# An antibody Fv against a secretion system C-terminal sorting domain

The starting design is an antibody Fv that lies across several strands and an adjoining loop of its target, a secretion system C-terminal sorting domain-containing protein from the FCB group.

Target: MPVNYPVIQAYPNPFNPTTVISFELPVSSLVNLAVYDVSGRLISTVVNGWRDAGVHEVTFDGSGLVSGIYIYQLDIGSHSASGKMVLMK

Starting design: VH: QVQLQESGPGLVAPSQSLSITCTVSGFSVTVAIVNWVRQPPGKGLEWLGMIIGKEKTFYNSALKSRLSISKDNSKSQVFLKMNSLHTDDTARYYCARMILRSLRYWGQGTTLTVSS VL: DIVLTQSPASLSASVGETVTITCRASGNIDSYLAWYQQKQGKSPQLLVYSTDNLKDGVPSRFSGSGSGTQYSLKINSLQPEDFGSYYCQHDQNGQITFGGGTKLEIK

Folding the sequences together gives this model.
């Protein structure tokens, strides 16, 4: 069976005020993981750099943010994946 | 190598409190999601709760009033505490690391007997 | 409050047979369903996550499928080491639920 291409999610979702963004890389890659608000403003670059194949977990802390929808976006070169997460203070 | 190992008191009297420690290696408890699951003799699996990130916890709603999960990042340990024990709490207790909504790594479990 | 109902509760089969275990959810789940195997006296072990993703090291004779409220674990060409108990599991955003289990016995 071919390996599923990168799976990314935030858990818990909705969250208050922290969540863990998890992704699984099928091969070692240069990774950019960023979080935006709904207007497209960059909130945080959570990961930027080389990561080995396998599972990665990073904490996102929304303590300084207002409640609302945030977008996380993972780019690993030829592929990208994104999702929505809801901060509910 | 990812490992989890539970340790606890083995035998406890009813109405007392339980404290079980999950010692982990091969990953950081700082960001990991660790769950507690129990299994009474001859019965199925029952989820107890989890701890995520800095100290966010979730608990089985039926048991929430008696449960507390905490951790010590510097010791790579996660703790389960349960108050007001009954003989029905006799079970094997497991800690497990969750990855992508599934319990990917399990400890071997530790048996708790609640008996007079 | 999602409830997972596994069937059958108990199953006897011979080596070489193909078996299917089902897990029915009481409401829609978003394919966040996992399957575990537990051999007598051992810890549960993950087989399948997110409906149909086989954990590394799990033999290819295992496969998961399903959508909506109906999910299945299939074991092709049953081997002696496959007997034991099987559990499905769902995660409803911080409430984890297990099915009641299916005991697979070899004739």
């Amino acid at each position: 069976m071919p390996v599923n291409y990168p799976v990314i999610q935030a858990y818990p979702n909705p969250f208050n005020p922290t969540t863990v963004i998890s992704f699984e890389l099928p091969v070692s890659s240069l990774v950019n993981l960023a979080v935006y608000d709904v207007s497209g403003r960059l909130i945080s670059t959570v990961v930027n750099g080389w990561r080995d194949a396998g599972v990665h977990e990073v904490t996102f802390d929304g303590s300084g943010l207002v409640s609302g929808i945030y977008i996380y976006q993972l780019d690993i070169g030829s592929h990208s994946a994104s999702g929505k997460m809801v901060l509910m203070k | 190598q990812v490992q989890l190992q539970e340790s606890g008191p083995g035998l406890v009297a009813p109405s007392q409190s339980l404290s079980i420690t999950c010692t982990v290696s091969g990953f950081s408890v700082t960001v990991a999601i660790v769950n507690w699951v129990r299994q009474p003799p001859g019965k199925g699996l029952e989820w107890l709760g989890m701890i995520i990130g800095k100290e966010k916890t979730f608990y089985n709603s039926a048991l929430k009033s008696r449960l507390s999960i905490s951790k010590d990042n510097s010791k790579s340990q996660v703790f389960l505490k349960m108050n007001s024990l009954h003989t029905d709490d006799t079970a094997r207790y497991y800690c497990a690391r969750m990855i992508l909504r599934s319990l990917r790594y399990w400890g071997q479990g530790t048996t708790l007997t609640v008996s007079s | 409050d999602i409830v997972l109902t596994q069937s059958p509760a108990s199953l006897s089969a011979s080596v070489g047979e193909t078996v299917t275990i089902t897990c029915r959810a009481s409401g829609n789940i978003d394919s966040y369903l996992a399957w575990y195997q537990q051999k007598q006296g051992k810890s549960p072990q993950l087989l399948v996550y997110s409906t149909d993703n086989l954990k590394d090291g799990v033999p290819s004779r295992f496969s998961g499928s399903g959508s909506g409220t109906q999910y299945s674990l299939k074991i092709n060409s049953l081997q002696p080491e496959d007997f034991g108990s099987y559990y499905c599991q769902h995660d409803q955003n911080g409430q984890i639920t297990f099915g009641g289990g299916t005991k697979l016995e070899i004739k």

All structures and binding effects here come from a computer model, with nothing measured. Numbering is sequential along each chain; binder residues carry VH or VL, and residues without a prefix belong to the target.

The target's Y11 is surrounded by VH M50, VH I52, VH M98 and VH R101, and hydrogen-bonds to VL D91 and the backbone of VL G94. In the loop beyond it, P12 meets VH F58 and N13 meets VL N93. Over on the strands, VH L100 rests on V7, Q9 and S22, and VH I99 on V55, while salt bridges join VH R97 to E57 and VH R104 to E24.

## The strand face and its edges

The first step combines VH K56->Q, VH L100->F and VL Q92->D, and is predicted to strengthen binding greatly. The phenylalanine keeps the leucine's contacts and extends to I8, F23 and E24, as a broad ring can on a sheet. VH Q56 only grazes the target, and VL D92 has no steady partner. Elsewhere, VH I33 settles against Y11, VH I52 leaves P12, and VH R101 loses its hydrogen bond to Q9. The ring is a plausible contributor, though its effect is not isolated. All three changes enter the working design.

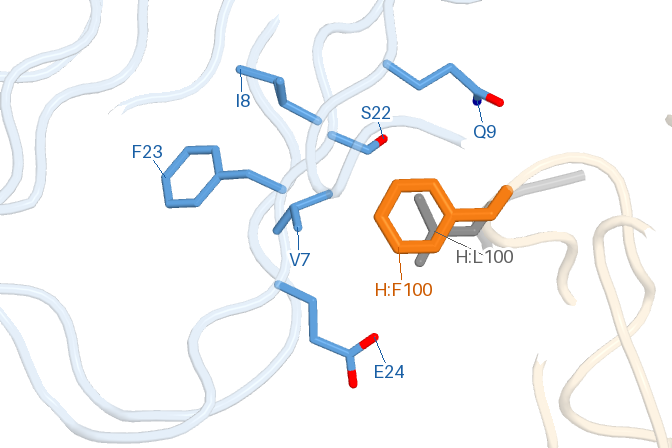
VH L100->F beside V7, I8, Q9, S22, F23 and E24, with the old side chain gray, the new one orange and target residues blue. In every panel, a dashed line is a polar contact in that particular model; a bond that most other predictions lack is treated as absent in the text.

Next, VH I99->P underperforms badly in silico and is dropped. Proline still sits on V55, and neighbouring binder residues even gain packing, so the contacts do not explain the loss. Proline restricts the backbone and removes an amide hydrogen, which CDR-H3 may tolerate poorly.

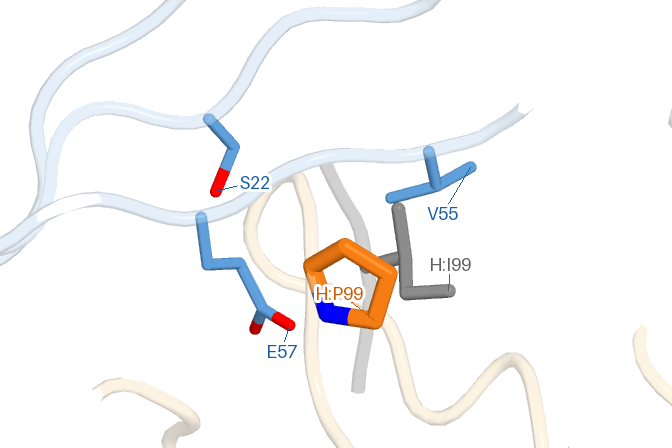
VH I99->P with target residues S22, V55 and E57.

VH A32->S is predicted to be helpful and joins the working design. Alanine and serine both just brush E57, so no new contact accounts for the gain. Perhaps a small hydroxyl is a better neighbour for the carboxylate than a methyl group.

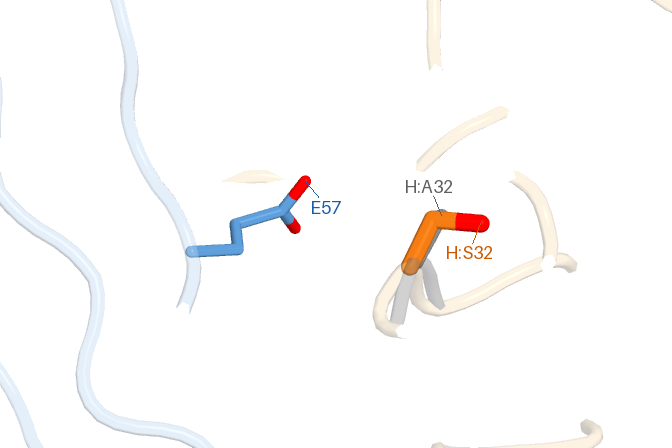
VH A32->S next to the target's E57.

With VH K54->R, predicted binding is essentially unchanged. The lysine has no lasting contact, whereas arginine reaches D61 and forms a salt bridge. An ion pair at the rim may do little more than repay the cost of displacing water. The lysine stays.

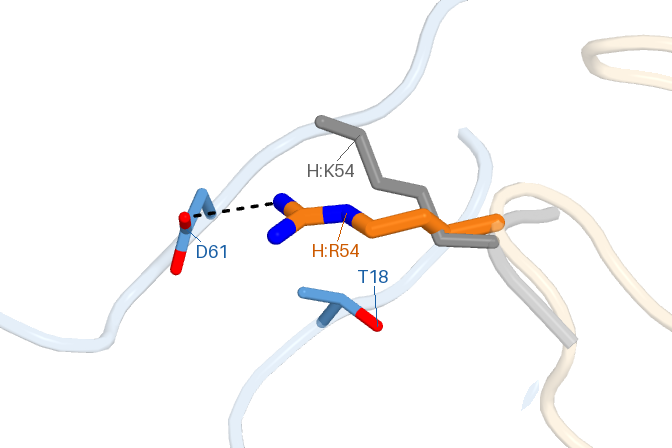
VH K54->R with the target's T18 and D61.

Together, VH I52->M, VH F100->E and VL N53->D are predicted to weaken binding sharply. In the working design, VH I52 lies against Y11, VH F100 covers the strands, and VL N53 skims N4 and Y5. The variant cannot be placed reliably on the target, so there are no new contacts to read. Exchanging a ring for a carboxylate near E24 looks costly, but any of the changes could contribute, and none is kept.

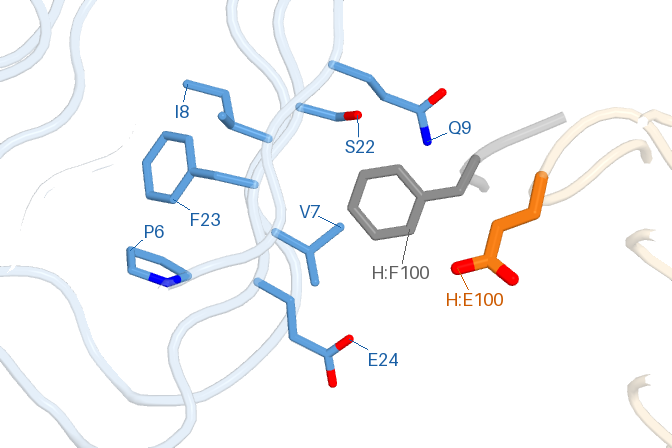
VH F100->E with target residues P6, V7, I8, Q9, S22, F23 and E24.

VH V31->D outperforms the working design in silico and is carried forward. Aspartate preserves the valine's packing against E57 and adds a hydrogen bond to T59. Farther off, VL N93 picks up packing on N13 and a bond to the P14 backbone. An acid beside E57 might seem unwelcome, but the bond to threonine may outweigh any repulsion, especially with VH R97 already pairing with that glutamate.

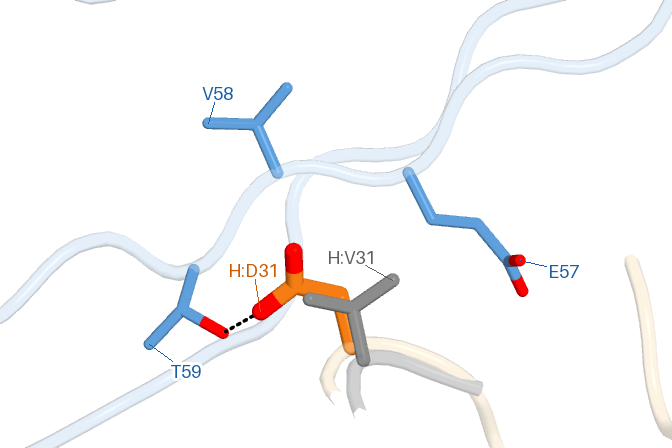
VH V31->D beside the target's E57, V58 and T59.

## Around Y11 and the P12 loop

The combination of VH G53->Q, VH R101->E and VL Y32->L is predicted to be very harmful and is set aside. Locally, little looks amiss: VH Q53 touches the target only lightly, VL position 32 remains without a steady contact, and VH E101 keeps the arginine's packing on Y11 while packing against and hydrogen-bonding to Q9. However, VL N93 loses its hold on P12 and N13. The charge reversal or the loss of glycine's flexibility may disturb the fit, but their effects cannot be separated.

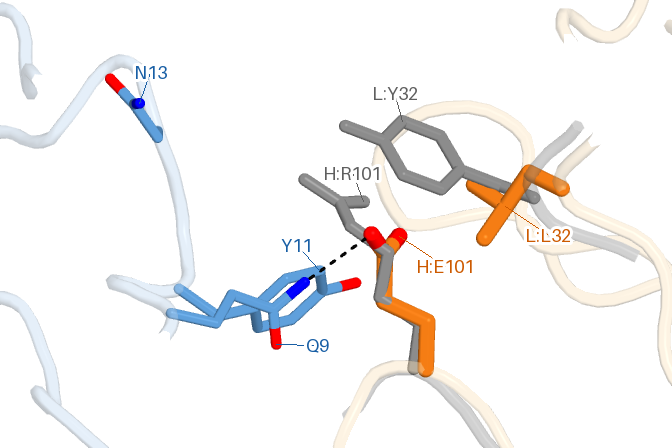
VH R101->E and VL Y32->L with target residues Q9, Y11 and N13.

VH Q56->K, a return to the starting residue, is predicted to be harmless but brings no gain. Both side chains lie on P12, and lysine adds a hydrogen bond to the N16 backbone. This suggests that the position contributes little to the first step's improvement. The working design retains glutamine.

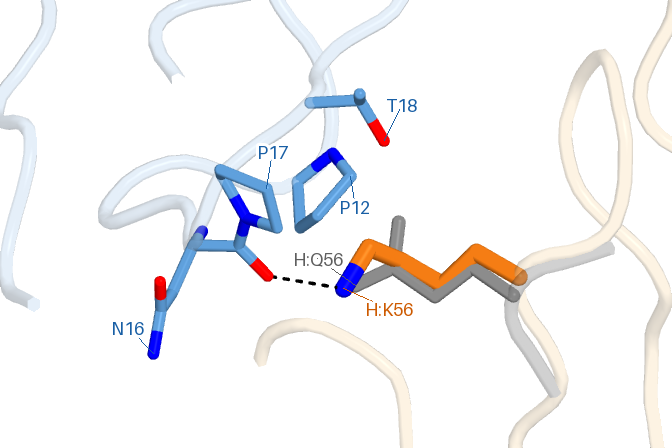
VH Q56->K near the target's P12, N16, P17 and T18.

Trimming a carbon with VH I52->V leaves modelled binding about where it is. Isoleucine spans Y11 and P12, while valine reaches only Y11. The P12 contact seems dispensable, perhaps because VH F58 also covers that proline. With nothing gained, isoleucine remains.

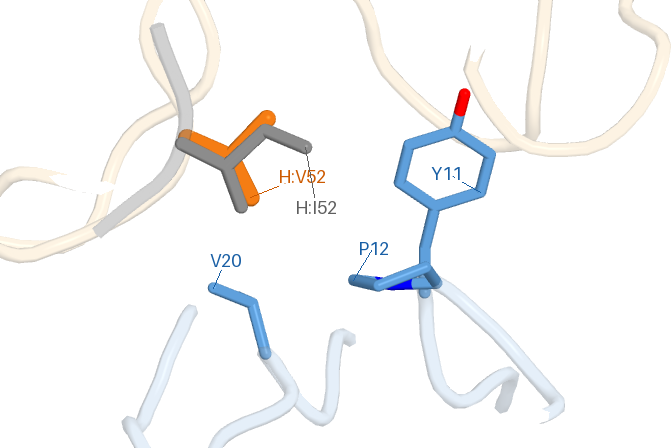
VH I52->V with target residues Y11, P12 and V20.

A step joining VH F58->I, VH R97->T and VL N93->H underperforms by a wide margin in silico. Each position disengages: the ring on P12 goes, as do the salt bridge to E57 and the asparagine's contacts along P12, N13 and P14. New hydrogen bonds from VH T30 and VH D31 to T59 apparently cannot compensate. The blame cannot be assigned to one change, and all are discarded.

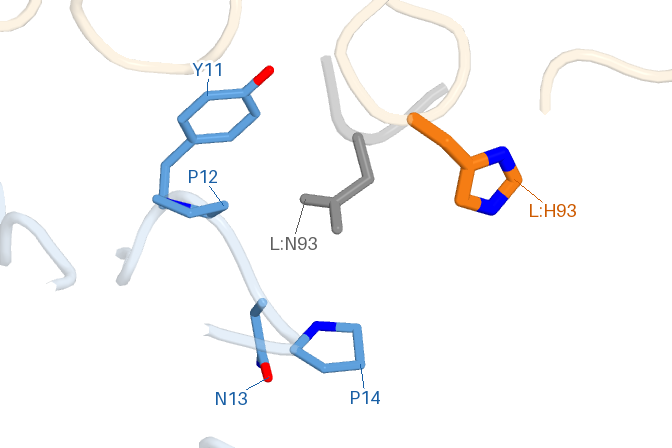
VL N93->H beside the target's Y11, P12, N13 and P14.

VH Q56->Y is predicted to weaken binding and is not adopted. Tyrosine keeps the contact with P12, spreads onto N16 and T18, and hydrogen-bonds to the N16 backbone, so the contacts alone would suggest the opposite. Since glutamine and lysine perform alike here, this edge may suit a flexible polar chain better than a rigid ring.

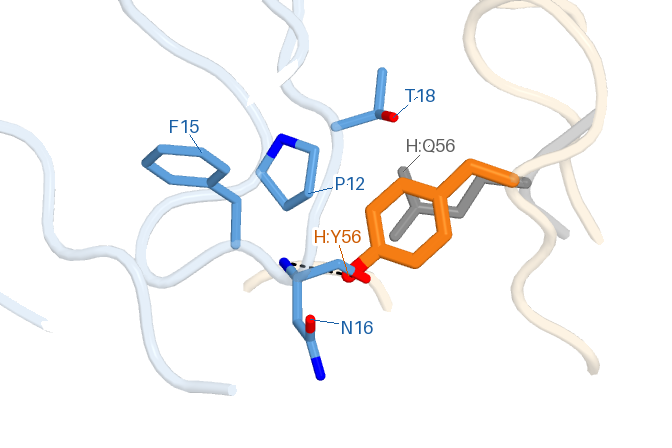
VH Q56->Y with target residues P12, F15, N16 and T18.

## CDR-H3 and the acidic residues E24 and E57

Changing VH R97->K, VH I99->F and VH F100->V at once is predicted to weaken binding severely. Lysine maintains the salt bridge to E57. VH F99 extends from V55 onto V7, S22, F23 and E24, while VH V100 retains only a faint touch on V7 and Q9. A ring one position earlier thus covers much of the same surface without rescuing this combination, possibly because I8 and Q9 lose their packing. The working design stands.

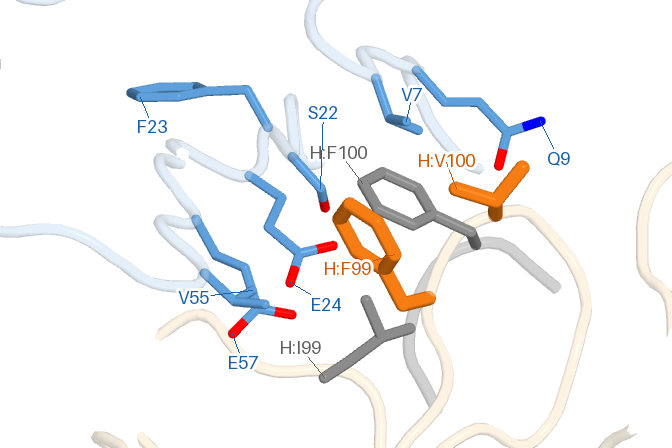
VH F100->V and VH I99->F with the target's V7, Q9, S22, F23, E24, V55 and E57.

The set VH I33->L, VH R97->T and VL Y32->I underperforms heavily in silico and is left behind. Leucine adds V20 to the existing Y11 contact, and VL position 32 has no stable partner either way. Threonine gives up the bridge to E57; the bridge from VH R104 to E24 also disappears, along with packing by VH I52 on Y11 and VH F100 on I8. Leaving both glutamates without those partners is a plausible cost, though no single change is isolated.

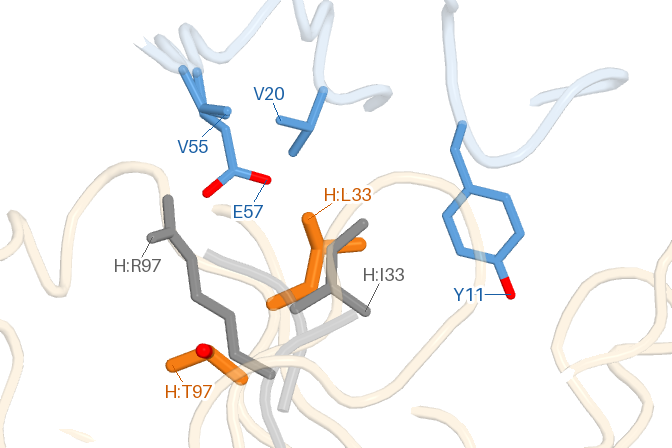
VH I33->L and VH R97->T with target residues Y11, V20, V55 and E57.

VL K55->A makes no appreciable difference to predicted binding. Neither side chain engages the target steadily, which fits a position outside the interface. The change is not carried forward.

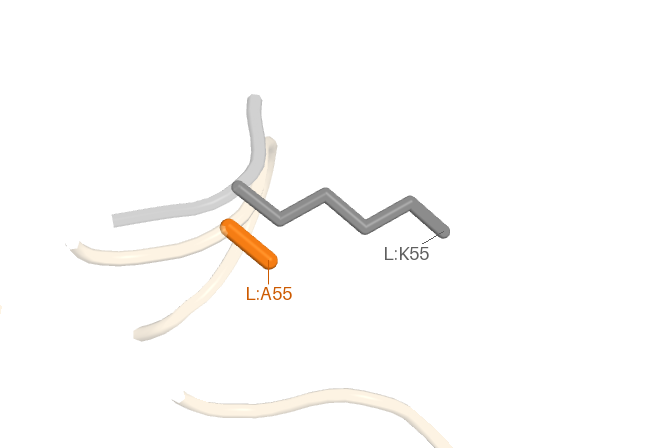
VL K55->A, with no target residue near enough to draw.

VH S32->K is predicted to be strongly harmful. Lysine presses against E57, which serine only brushes, yet forms no salt bridge. Meanwhile VH D31 loses its packing on E57, VH I52 on Y11 and VH F100 on I8, although VH I33 gains V20. The long chain probably crowds its neighbours, so size seems to matter more here than complementary charge. Serine is retained.

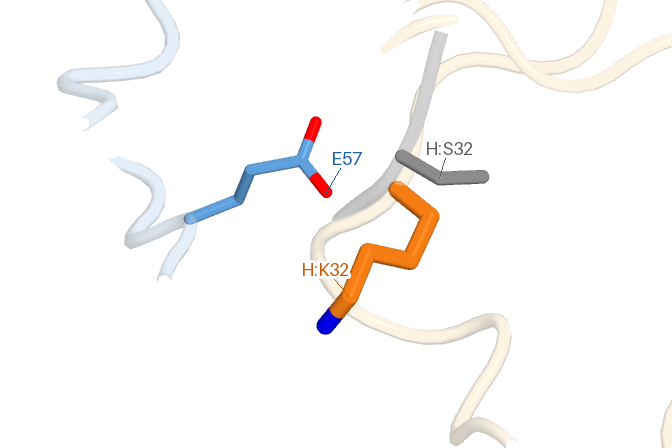
VH S32->K next to the target's E57.

On its own, VH R97->H underperforms in silico, so arginine stays. The salt bridge to E57 becomes a hydrogen bond, and VL D56 ends up near the similarly charged E24. Histidine is shorter and mostly neutral, which suggests that reach and positive charge both count. That reading fits the two threonine combinations, while the lysine combination shows that keeping the bridge is not sufficient.

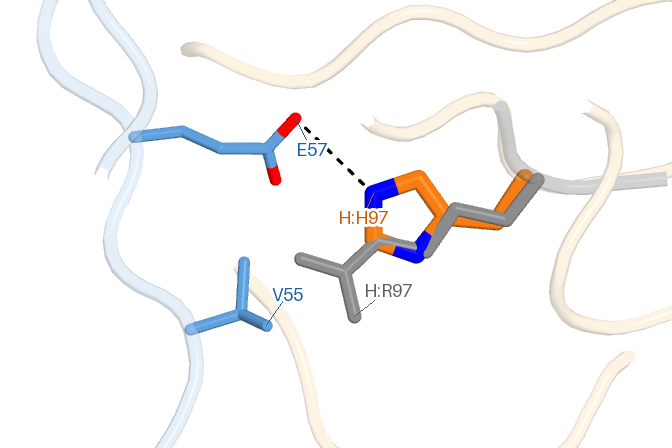
VH R97->H with target residues V55 and E57.

## CDR-L3 beside N13

For VL N93->M, the prediction is a harmless change with no advantage, and asparagine is kept. Methionine gives up the hydrogen bonds to the backbone of N13 and P14, but still lies along P12 and N13 and also reaches Y11. Added nonpolar packing may roughly offset the lost bonds.

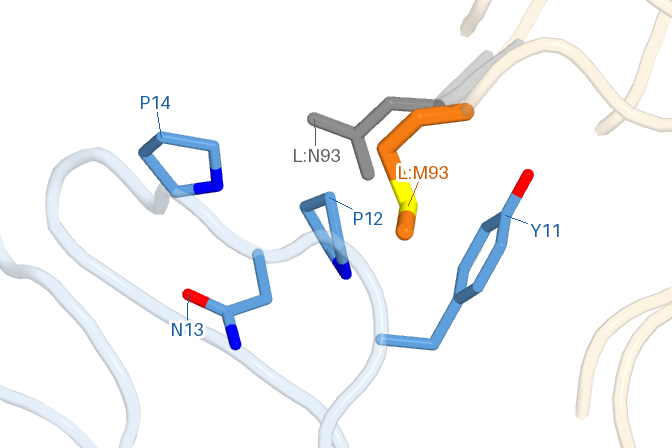
VL N93->M beside the target's Y11, P12, N13 and P14.

## The whole interface

The best design overall carries VH V31->D, VH A32->S, VH K56->Q, VH L100->F and VL Q92->D. It far outperforms the start in silico, and its interface is modelled with confidence.

Final design: VH: QVQLQESGPGLVAPSQSLSITCTVSGFSVTDSIVNWVRQPPGKGLEWLGMIIGKEQTFYNSALKSRLSISKDNSKSQVFLKMNSLHTDDTARYYCARMIFRSLRYWGQGTTLTVSS VL: DIVLTQSPASLSASVGETVTITCRASGNIDSYLAWYQQKQGKSPQLLVYSTDNLKDGVPSRFSGSGSGTQYSLKINSLQPEDFGSYYCQHDDNGQITFGGGTKLEIK

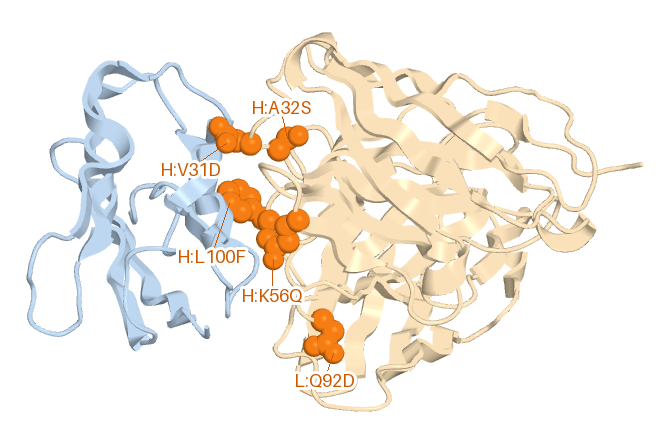
The final complex, with the target pale blue, the binder pale orange and side chains that differ from the start as orange spheres.

The predictions favor a binder that covers the strand face, encloses Y11 and pairs with both E24 and E57. On the strands, that means an aromatic ring at VH 100 beside isoleucine at VH 99, although the evidence for the ring comes entirely from combined changes. E57 is best served by a long cation at VH 97 and a small polar residue at VH 32, with VH D31 hydrogen-bonding to nearby T59. VH R104 supplies the partner for E24.

Around Y11, the favored design keeps the packing of VH I33, VH M50, VH I52, VH M98 and VH R101, the hydrogen bonds from VL D91 and VL G94, and VH F58 on P12, though most of these are never varied alone. There is room for valine at VH 52, lysine at VH 56 and methionine at VL 93.

The predictions argue against proline at VH 99, lysine at VH 32, tyrosine at VH 56 and losing the charge at VH 97. More tentatively, they disfavor acids at VH 100 and VH 101. Extra contacts at the rim, with D61 or N16, bring no predicted gain, so preserving the central fit comes first.